# Changing an antibody Fv against thioredoxin

The target is bacterial thioredoxin: MTNEGEKEFPKSFNRLIKESDKPVLVDFFATWCKPCNAVSPTIKKLAKEYKGRILTIKIDIDVKRHVQSRYHVISVPTIMLFWKGEELLRISGAQSYEHYKEQIELHLPKE

The starting Fv, with heavy (H:) and light (L:) chains each numbered sequentially: VH: DVQLQESGPGLVKPSQSLSLTCTVTGYSTTGRYFENWIRQFPGNELEWMGYISEEGNPYYNPSLKSRISITRDTSKNQFFLQLNPVTTEDTATYYCARLEVKESVLQYWGQGTLVTVSA VL: DIKMTQSPSLMSASPGEKVTMTCSASSSSNNMYWYQQKPRSSPKPWIYLVSNLLSGVPARFSGSGSGTSYSLTISSMEAEDAATYYCQQRQGTLLTFGAGTKLEIK

Predicted structure:
């Protein structure tokens, strides 16, 4: 809804993670990041496996600079899990599918 | 090239506040970064104290959380350390350093400034 | 408890000798870094992400390791390599340094 007489509230990452009815898995990446490219198939596999239980998104740290700064993304790839606006999990670096899945299962909320 | 330089008092009394300034100069077109404070104790041990993001979001070493504040003034290309209160155990050489996200490494360091905490 | 153990704390090597120093981390991570520090100087980044040399670092240096055990190796010691070497691990946003290995030339 865009209106010249009213200020439009931009859709933001903060609102997404607070308002989502599912936990949000975020893949922080950059286009120059070779390990990000190497792990992308693994993240896609996880996204497919958790379809309906987890919302999976990707954030380019060079585009979403406010998000990168606010959530202290100091390296890429960084994989984070959010629920109700809170960070439940942070994994730095490219990891195996088994490692990501184990950590997600440990921190996924039970409902 | 980016250059960092620490400034502030070299002598502070116990129970008072330690305040340091890092001035950032030079030309850079690099990507995202975080501005850090690190100290080195007389026995050579290095301790990462905390950082501040480009937009002013700090994160602190839990060991210092109740005593540390890191802030910045982008209009002056400066960022600041405050440690309060201090004891003689806070005597160290204090460095400011820039972590560049691309390699995730503390790429640029200042020359360091010795701060002695003594009665 | 997030502690790193760096060993030995002090070592000496003659020119031409192979040098290896180690760093043990409290948890497995590929976020291991090394810094070189000479007297009266600030640390310099030396190796990033386990095995990648920073620009200007001589090829005789290498880094290796996985899990909780990491090493810095100099294939052939030179006098200019005398320095203190610190490993550094990153866990999330937390940076932790090892106690350092002082390397002296014989």
């Amino acid at each position: 809804m865009t209106n010249e007489g009213e200020k439009e509230f931009p859709k933001s990452f903060n609102r997404l993670i607070k308002e989502s009815d599912k936990p949000v898995l975020v893949d922080f990446f950059a286009t120059w990041c070779k390990p990000c490219n190497a792990v992308s198939p693994t993240i896609k596999k996880l996204a497919k496996e958790y379809k309906g239980r987890i919302l999976t998104i990707k954030i380019d740290i060079d585009v979403k600079r406010h998000v990168q700064s606010r959530y202290h993304v100091i390296s890429v790839p960084t994989i984070m899990l959010f629920w109700k606006g809170e960070e439940l999990l942070r994994i730095s670096g490219a990891q195996s599918y088994e490692h990501y899945k184990e950590q997600i299962e440990l921190h996924l909320p039970k409902e | 090239d980016v250059q960092l330089q620490e400034s502030g008092p070299g002598l502070v009394k116990p129970s008072q506040s330690l305040s340091l300034t890092c001035t950032v100069t030079g030309y850079s077109t690099t990507g995202r970064y975080f501005e850090n404070w690190i100290r080195q104790f007389p026995g050579n041990e290095l301790e990462w104290m905390g950082y501040i993001s480009e937009e002013g979001n700090p994160y602190y070493n839990p060991s210092l959380k109740s005593r540390i504040s890191i802030t910045r003034d982008t209009s002056k290309n400066q960022f600041f350390l405050q440690l309060n209160p201090v004891t003689t155990e806070d005597t160290a050489t204090y460095y400011c350093a820039r972590l560049e996200v691309k390699e995730s490494v503390l790429q640029y360091w200042g020359q360091g400034t010795l701060v002695t905490v003594s009665a | 408890d997030i502690k790193m153990t760096q060993s030995p704390s002090l070592m000496s090597a003659s020119p031409g000798e192979k040098v290896t120093m180690t760093c043990s981390a409290s948890s497995s991570s590929n976020n291991m870094y090394w810094y070189q520090q000479k007297p009266r100087s600030s640390p310099k980044p030396w190796i990033y992400l386990v095995s990648n040399l920073l620009s200007g670092v001589p090829a005789r240096f290498s880094g290796s390791g996985s899990g909780t055990s990491y090493s810095l190796t100099i294939s052939s010691m030179e006098a200019e390599d005398a320095a203190t070497y610190y490993c550094q691990q990153r866990q999330g946003t937390l940076l932790t340094f090892g106690a350092g290995t002082k390397l002296e030339i014989k």

All structures and binding effects described here come from computation, not from experiment.

## 1. H:L99R

H:L99, in CDR-H3, only grazes the target's I74. With arginine there, predicted binding is much weaker. No reliable pose emerges, perhaps because a long, charged side chain fits poorly beside the greasy isoleucine. The starting design remains the current lead.

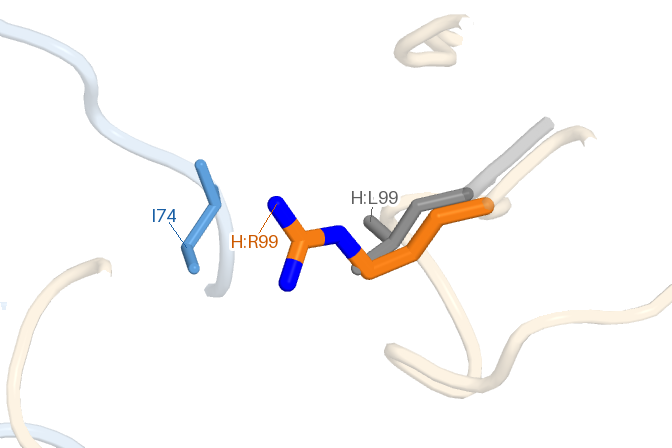
H:L99R near target I74, with the old side chain gray, the new one orange and the target blue. Only one of the repeated predictions is pictured each time, with dashes for its possible hydrogen bonds; some don't hold up in repeat predictions, and the text doesn't count them.

## 2. H:F34H, H:L99V, H:S104G, L:G92D

H:F34 lies against target Q68, H72, V73 and I74, while H:S104 hydrogen-bonds to the I74 backbone and touches S75. H:L99 and L:G92 make only glancing contacts.

The calculation strongly disfavors this mutant. The histidine touches only I74, the valine has no steady contact, and the glycine loses the backbone bond. L:D92 also puts negative charge near target E87. Any of these could contribute.

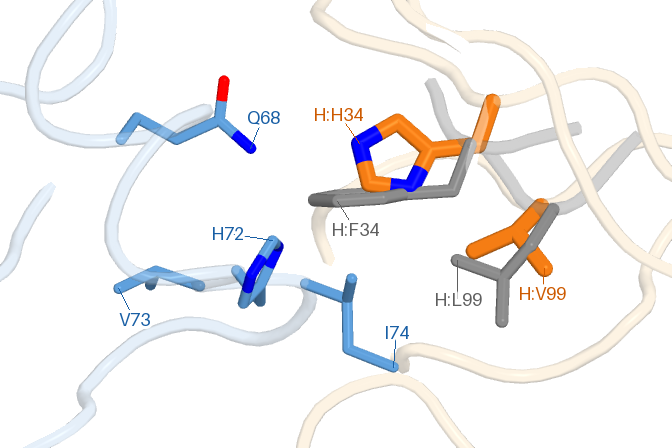
H:F34H and H:L99V with target Q68, H72, V73 and I74.

## 3. H:R32Y

H:R32, in CDR-H1, rests on a target helix, hydrogen-bonding to Q68, S69 and the backbone of R65, despite sharing R65's positive charge. Tyrosine makes predicted binding far weaker, with no dependable pose. A rigid ring probably cannot follow this polar surface as a flexible arginine does.

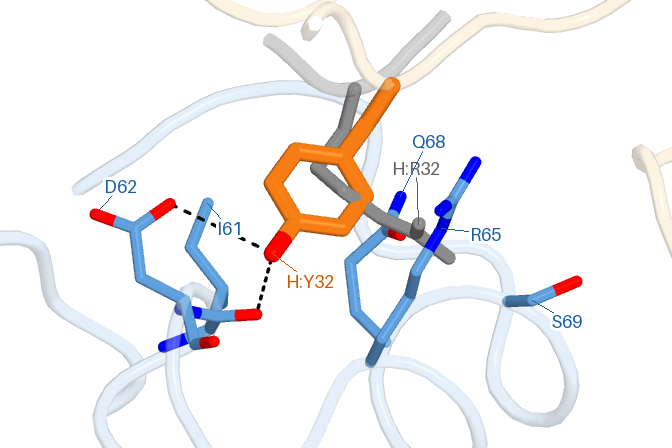
H:R32Y with target I61, D62, R65, Q68 and S69.

## 4. H:Y51V, H:E55Q, H:S104N, L:R90L

H:Y51 covers target H72 and I74, H:E55 hydrogen-bonds to H66, and H:S104 bonds to the I74 backbone. L:R90 leans on I74 and bonds to S75 and S92.

Predicted binding is weaker. The valine no longer reaches H72, the glutamine drops the H66 bond, and the leucine merely brushes S92. The asparagine bonds to the V76 backbone instead, and H:R32 gains a salt bridge with D62, but these apparently do not cover the losses.

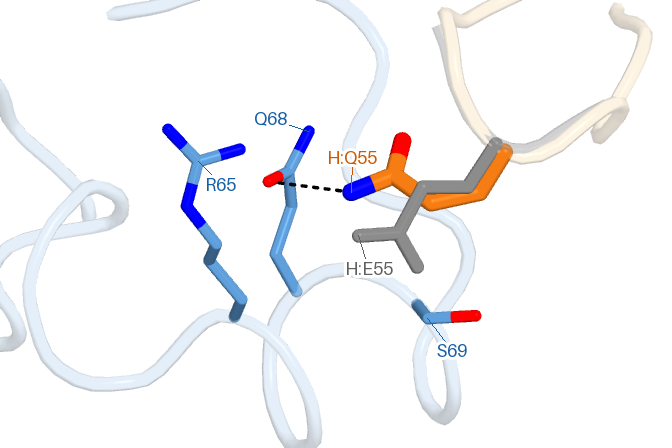
H:E55Q with target R65, Q68 and S69, the old binder laid onto the new pose.

## 5. H:F34A, H:V101T, H:S104N, L:N30Q

H:F34, H:V101 and H:S104 all contact target I74, the latter two also reaching S75. L:N30 just skims A94.

This combination is heavily disfavored by the calculation and yields no trustworthy pose. Removing nonpolar surface around I74 is a plausible cause, though no single change can be blamed.

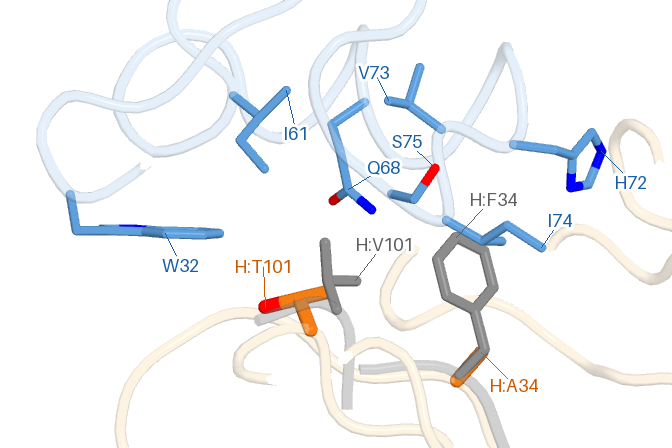
H:V101T and H:F34A laid onto the earlier design's pose, with target residues including W32, I74 and S75.

## 6. H:K102W, L:N31S

H:K102, in CDR-H3, lies against target W32, and L:N31 lightly touches S92. Predicted binding becomes much weaker, and the complex cannot be placed with confidence. Lysine's slender chain can lie along an aromatic ring where a second tryptophan may not fit, but the serine could matter too.

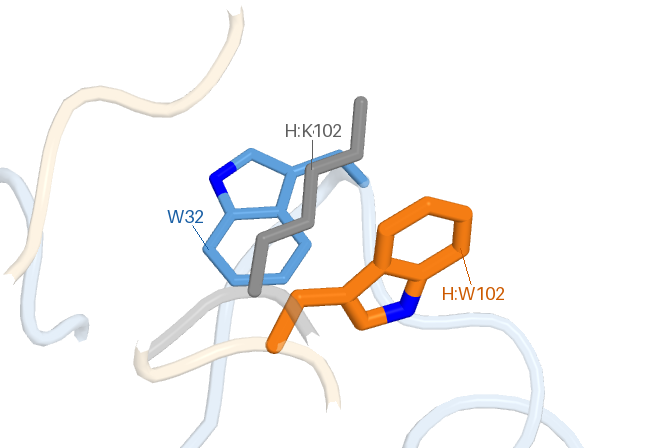
H:K102W beside target W32.

## 7. L:N31K, L:G92A

Both positions are peripheral: L:N31 brushes target S92, and L:G92 brushes I74, R90 and S92. The pair is disfavored by the calculation. The lysine now rests on S92, while the alanine still grazes I74 and R90. These contacts do not explain the decline.

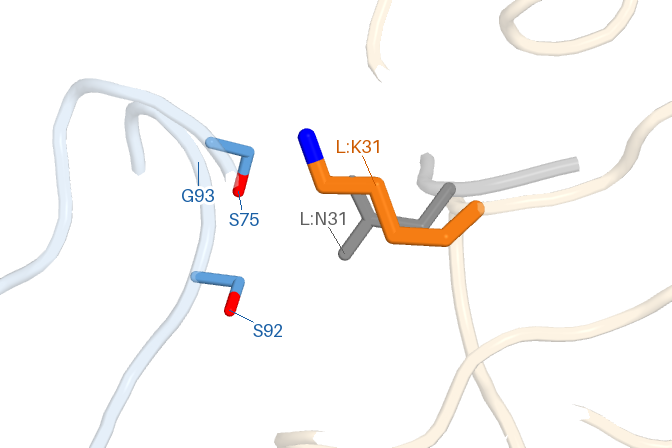
L:N31K with target S75, S92 and G93.

## 8. H:L99D

Aspartate replaces the leucine at the edge of target I74. Predicted binding is far weaker, with no convincing pose. Since both charges fare badly here, the likely problem is the cost of shielding a charge from water.

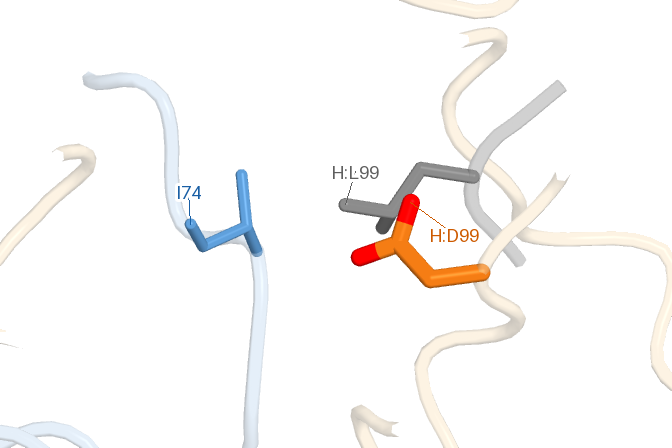
H:L99D near target I74.

## 9. H:L99Q

The same leucine, in faint contact with target I74, becomes a neutral glutamine. The calculation disfavors it by a wide margin.

Glutamine bonds to the I74 backbone, but H:S104 loses its own bond there and its contact with S75, and H:R32 loses its bond to S69. Leucine's size and nonpolar character may support the surrounding loop, which would fit the valine mutant too.

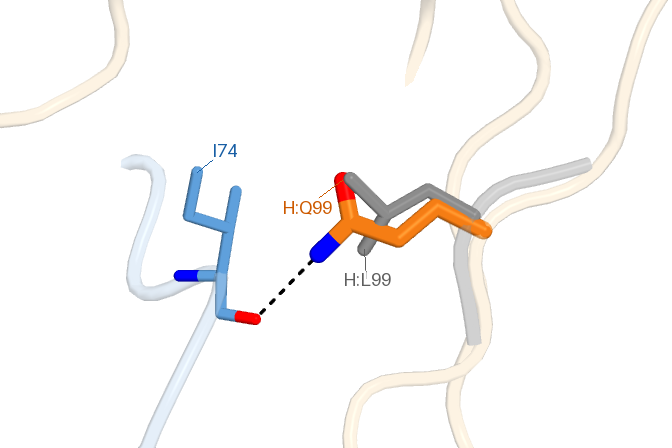
H:L99Q near target I74.

## 10. H:G31S, H:F34V, H:E55D, L:L54M

H:G31 and L:L54 have no steady target contact. H:F34 spans target Q68, H72, V73 and I74, and H:E55 touches S69 and bonds to H66.

Predicted binding is stronger, making this the current lead. The serine reaches W32, the shorter aspartate keeps the H66 bond, and the methionine stays clear of the target. The valine touches only I74, but H:L99 now settles against that residue too. A snugger nonpolar fit may help, although the four changes cannot be separated.

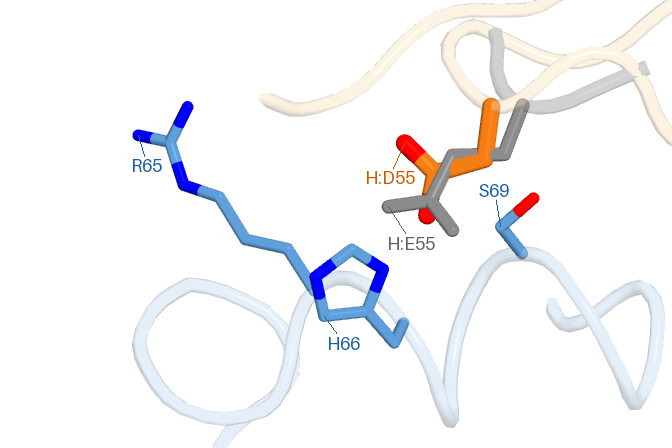
H:E55D with target R65, H66 and S69.

## 11. H:S53Y, L:T93S

In the current lead, H:S53 hydrogen-bonds to target S69, while L:T93 skims H72, I74 and R90. Together the changes give weaker predicted binding.

The tyrosine spreads over Q68, S69 and H72 and bonds to the V73 backbone, and the new serine bonds to the H72 backbone. However, H:Y51 loses a bond to H72, and H:R32 shifts from Q68 toward D62. The ring may win its contacts by displacing its neighbors.

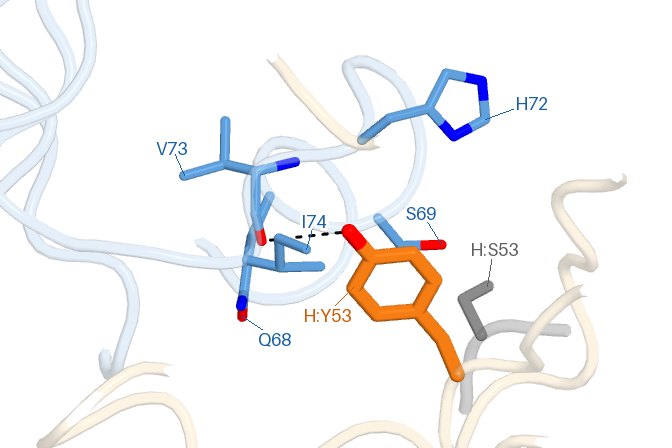
H:S53Y with target Q68, S69, H72, V73 and I74.

## 12. H:N57Y

H:N57, in CDR-H2, touches and hydrogen-bonds to target S69. The calculation favors tyrosine, and this mutant becomes the current lead. The ring gives up the bond but lies against both S69 and R70. Aromatic rings pair well with arginine, so the broader contact probably outweighs the lost bond.

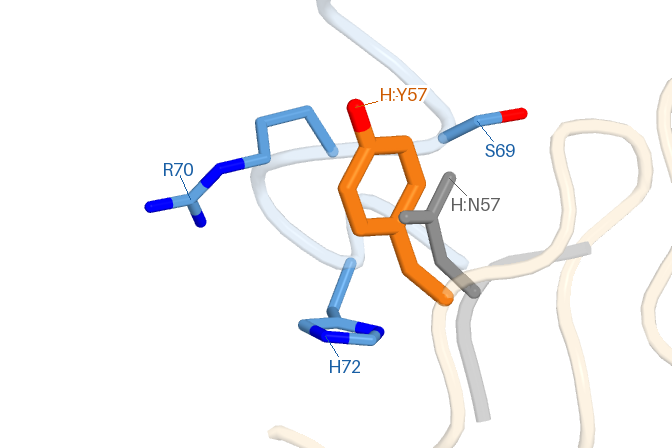
H:N57Y with target S69, R70 and H72.

## 13. H:R32E, H:Y51F, H:E54I, H:Y57H

H:R32 bonds along the target's R65, Q68 and S69, and H:E54 grazes the latter two. H:Y51 bonds to H72, and H:Y57 covers S69 and R70.

Predicted binding drops sharply, leaving no credible pose. Glutamate might seem a natural partner for R65, but it could also repel nearby D62. Meanwhile, phenylalanine lacks the hydroxyl for bonding to H72. The cause remains unresolved.

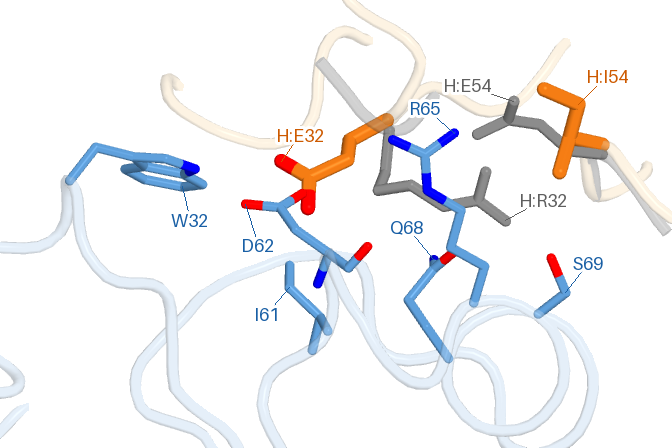
H:R32E and H:E54I laid onto the earlier design's pose, with target residues including D62, R65, Q68 and S69.

## 14. H:V101L

H:V101, in CDR-H3, sits against target I74 and S75. Leucine is disfavored by the calculation. It keeps I74 but trades S75 for Q68, while H:R32 moves toward I61 and D62. The extra length seems to nudge the interface out of its preferred arrangement.

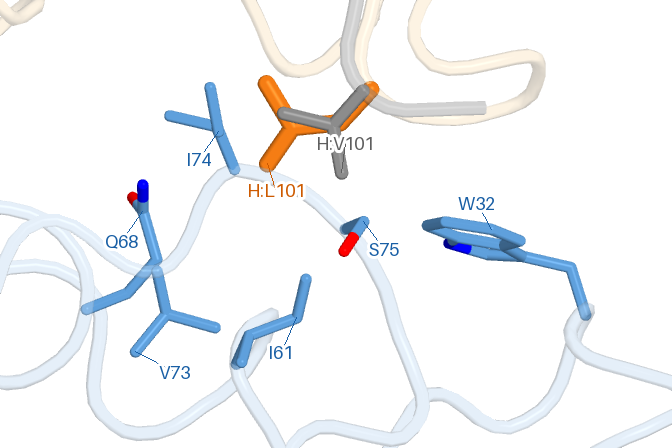
H:V101L with target residues including Q68, I74 and S75.

## 15. H:R32Q

Glutamine removes the positive charge beside target R65, where H:R32 bonds to Q68, S69 and the R65 backbone. Predicted binding weakens.

The glutamine still touches R65 and Q68 but bonds to the I61 backbone instead, and H:E54 gains a salt bridge with R65. Arginine's reach and shape appear to be worth more than relief from repulsion.

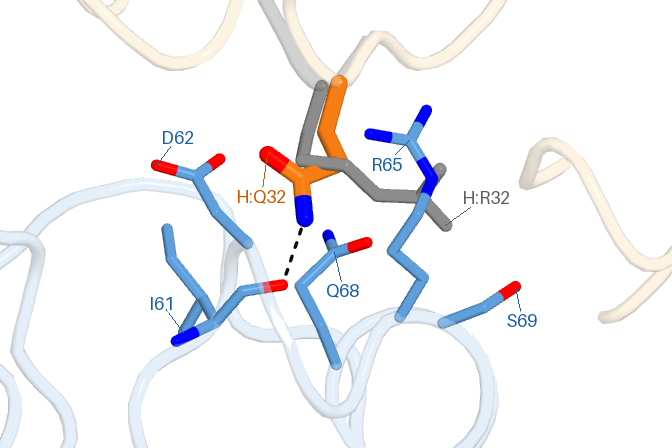
H:R32Q with target I61, D62, R65, Q68 and S69.

## 16. H:Y51W, H:Y57W, H:Y59P, L:R90D

The three CDR-H2 tyrosines cover target S69, R70, H72 and I74 between them. L:R90 touches I74 and bonds to S75.

The calculation comes out strongly against this mutant. H:W57 extends to H66 and the proline still touches H72, but H:W51 lacks tyrosine's bond to H72. L:D90 loses the S75 bond and hardly reaches I74. Those losses, or strain from the proline and bulkier rings, may be responsible.

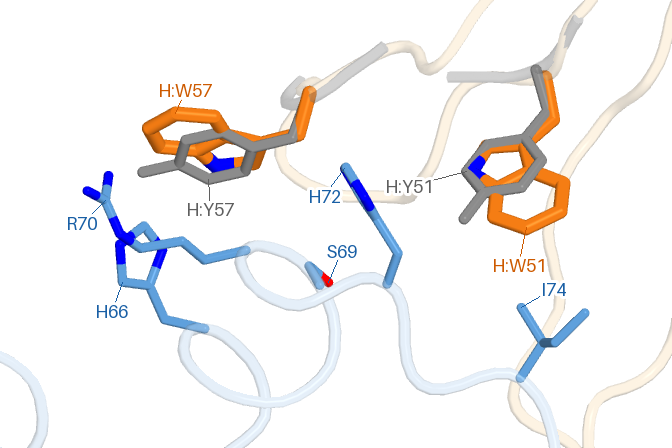
H:Y57W and H:Y51W with target H66, S69, R70, H72 and I74.

## 17. H:T30N, H:Y59I

H:T30 brushes target R65, and H:Y59 rests on H72. Predicted binding is stronger, so both changes join the current lead.

The isoleucine keeps the H72 contact, while the asparagine has no steady partner. H:S53 gains a bond to S69, yet H:R32 loses its bonds to R65, Q68 and S69. The contacts offer no clear explanation, but suggest those arginine bonds are dispensable.

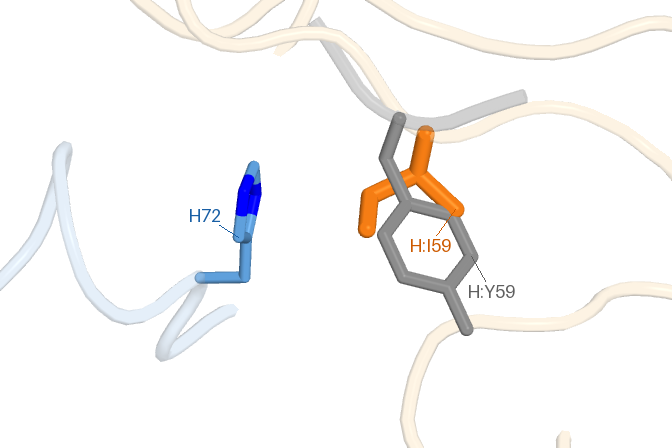
H:Y59I beside target H72.

## What this target wants

The best design is mutant 17, carrying H:T30N, H:G31S, H:F34V, H:E55D, H:N57Y, H:Y59I and L:L54M. Its modelled interface is confident, and its predicted binding is far stronger than at the start.

Final sequence: VH: DVQLQESGPGLVKPSQSLSLTCTVTGYSTNSRYVENWIRQFPGNELEWMGYISEDGYPIYNPSLKSRISITRDTSKNQFFLQLNPVTTEDTATYYCARLEVKESVLQYWGQGTLVTVSA VL: DIKMTQSPSLMSASPGEKVTMTCSASSSSNNMYWYQQKPRSSPKPWIYLVSNLMSGVPARFSGSGSGTSYSLTISSMEAEDAATYYCQQRQGTLLTFGAGTKLEIK

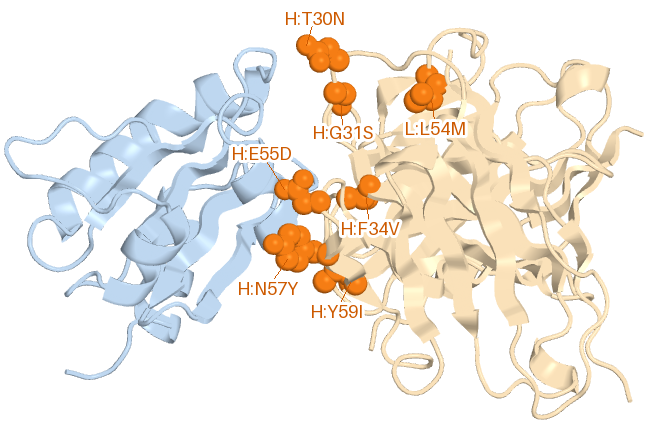
The final complex, with the target pale blue, the binder pale orange and side chains that differ from the start as orange spheres.

Around the target's I74 loop, the predictions favor modest nonpolar side chains: H:V34, H:L99 and H:V101. H:S104 bonds to the I74 backbone and L:R90 to S75. Target H72 takes a hydrogen bond from H:Y51 and contacts from H:I59 and L:T93, while H:K102 lies against W32.

Along the target helix, they favor small polar groups, H:S53 and H:D55, for S69 and H66, a tyrosine at H:57 against R70, and the long H:R32 across R65 and Q68. Of the changes kept, only H:N57Y is tested alone.

The predictions argue against charged or polar side chains at H:99, extra length at H:101, and tyrosine or glutamine at H:32. Large rings at H:53 or H:102 and replacements of H:Y51 or L:R90 also fare poorly, though only ever alongside other changes. A new contact seems to be worth little here if it unsettles the ones around it.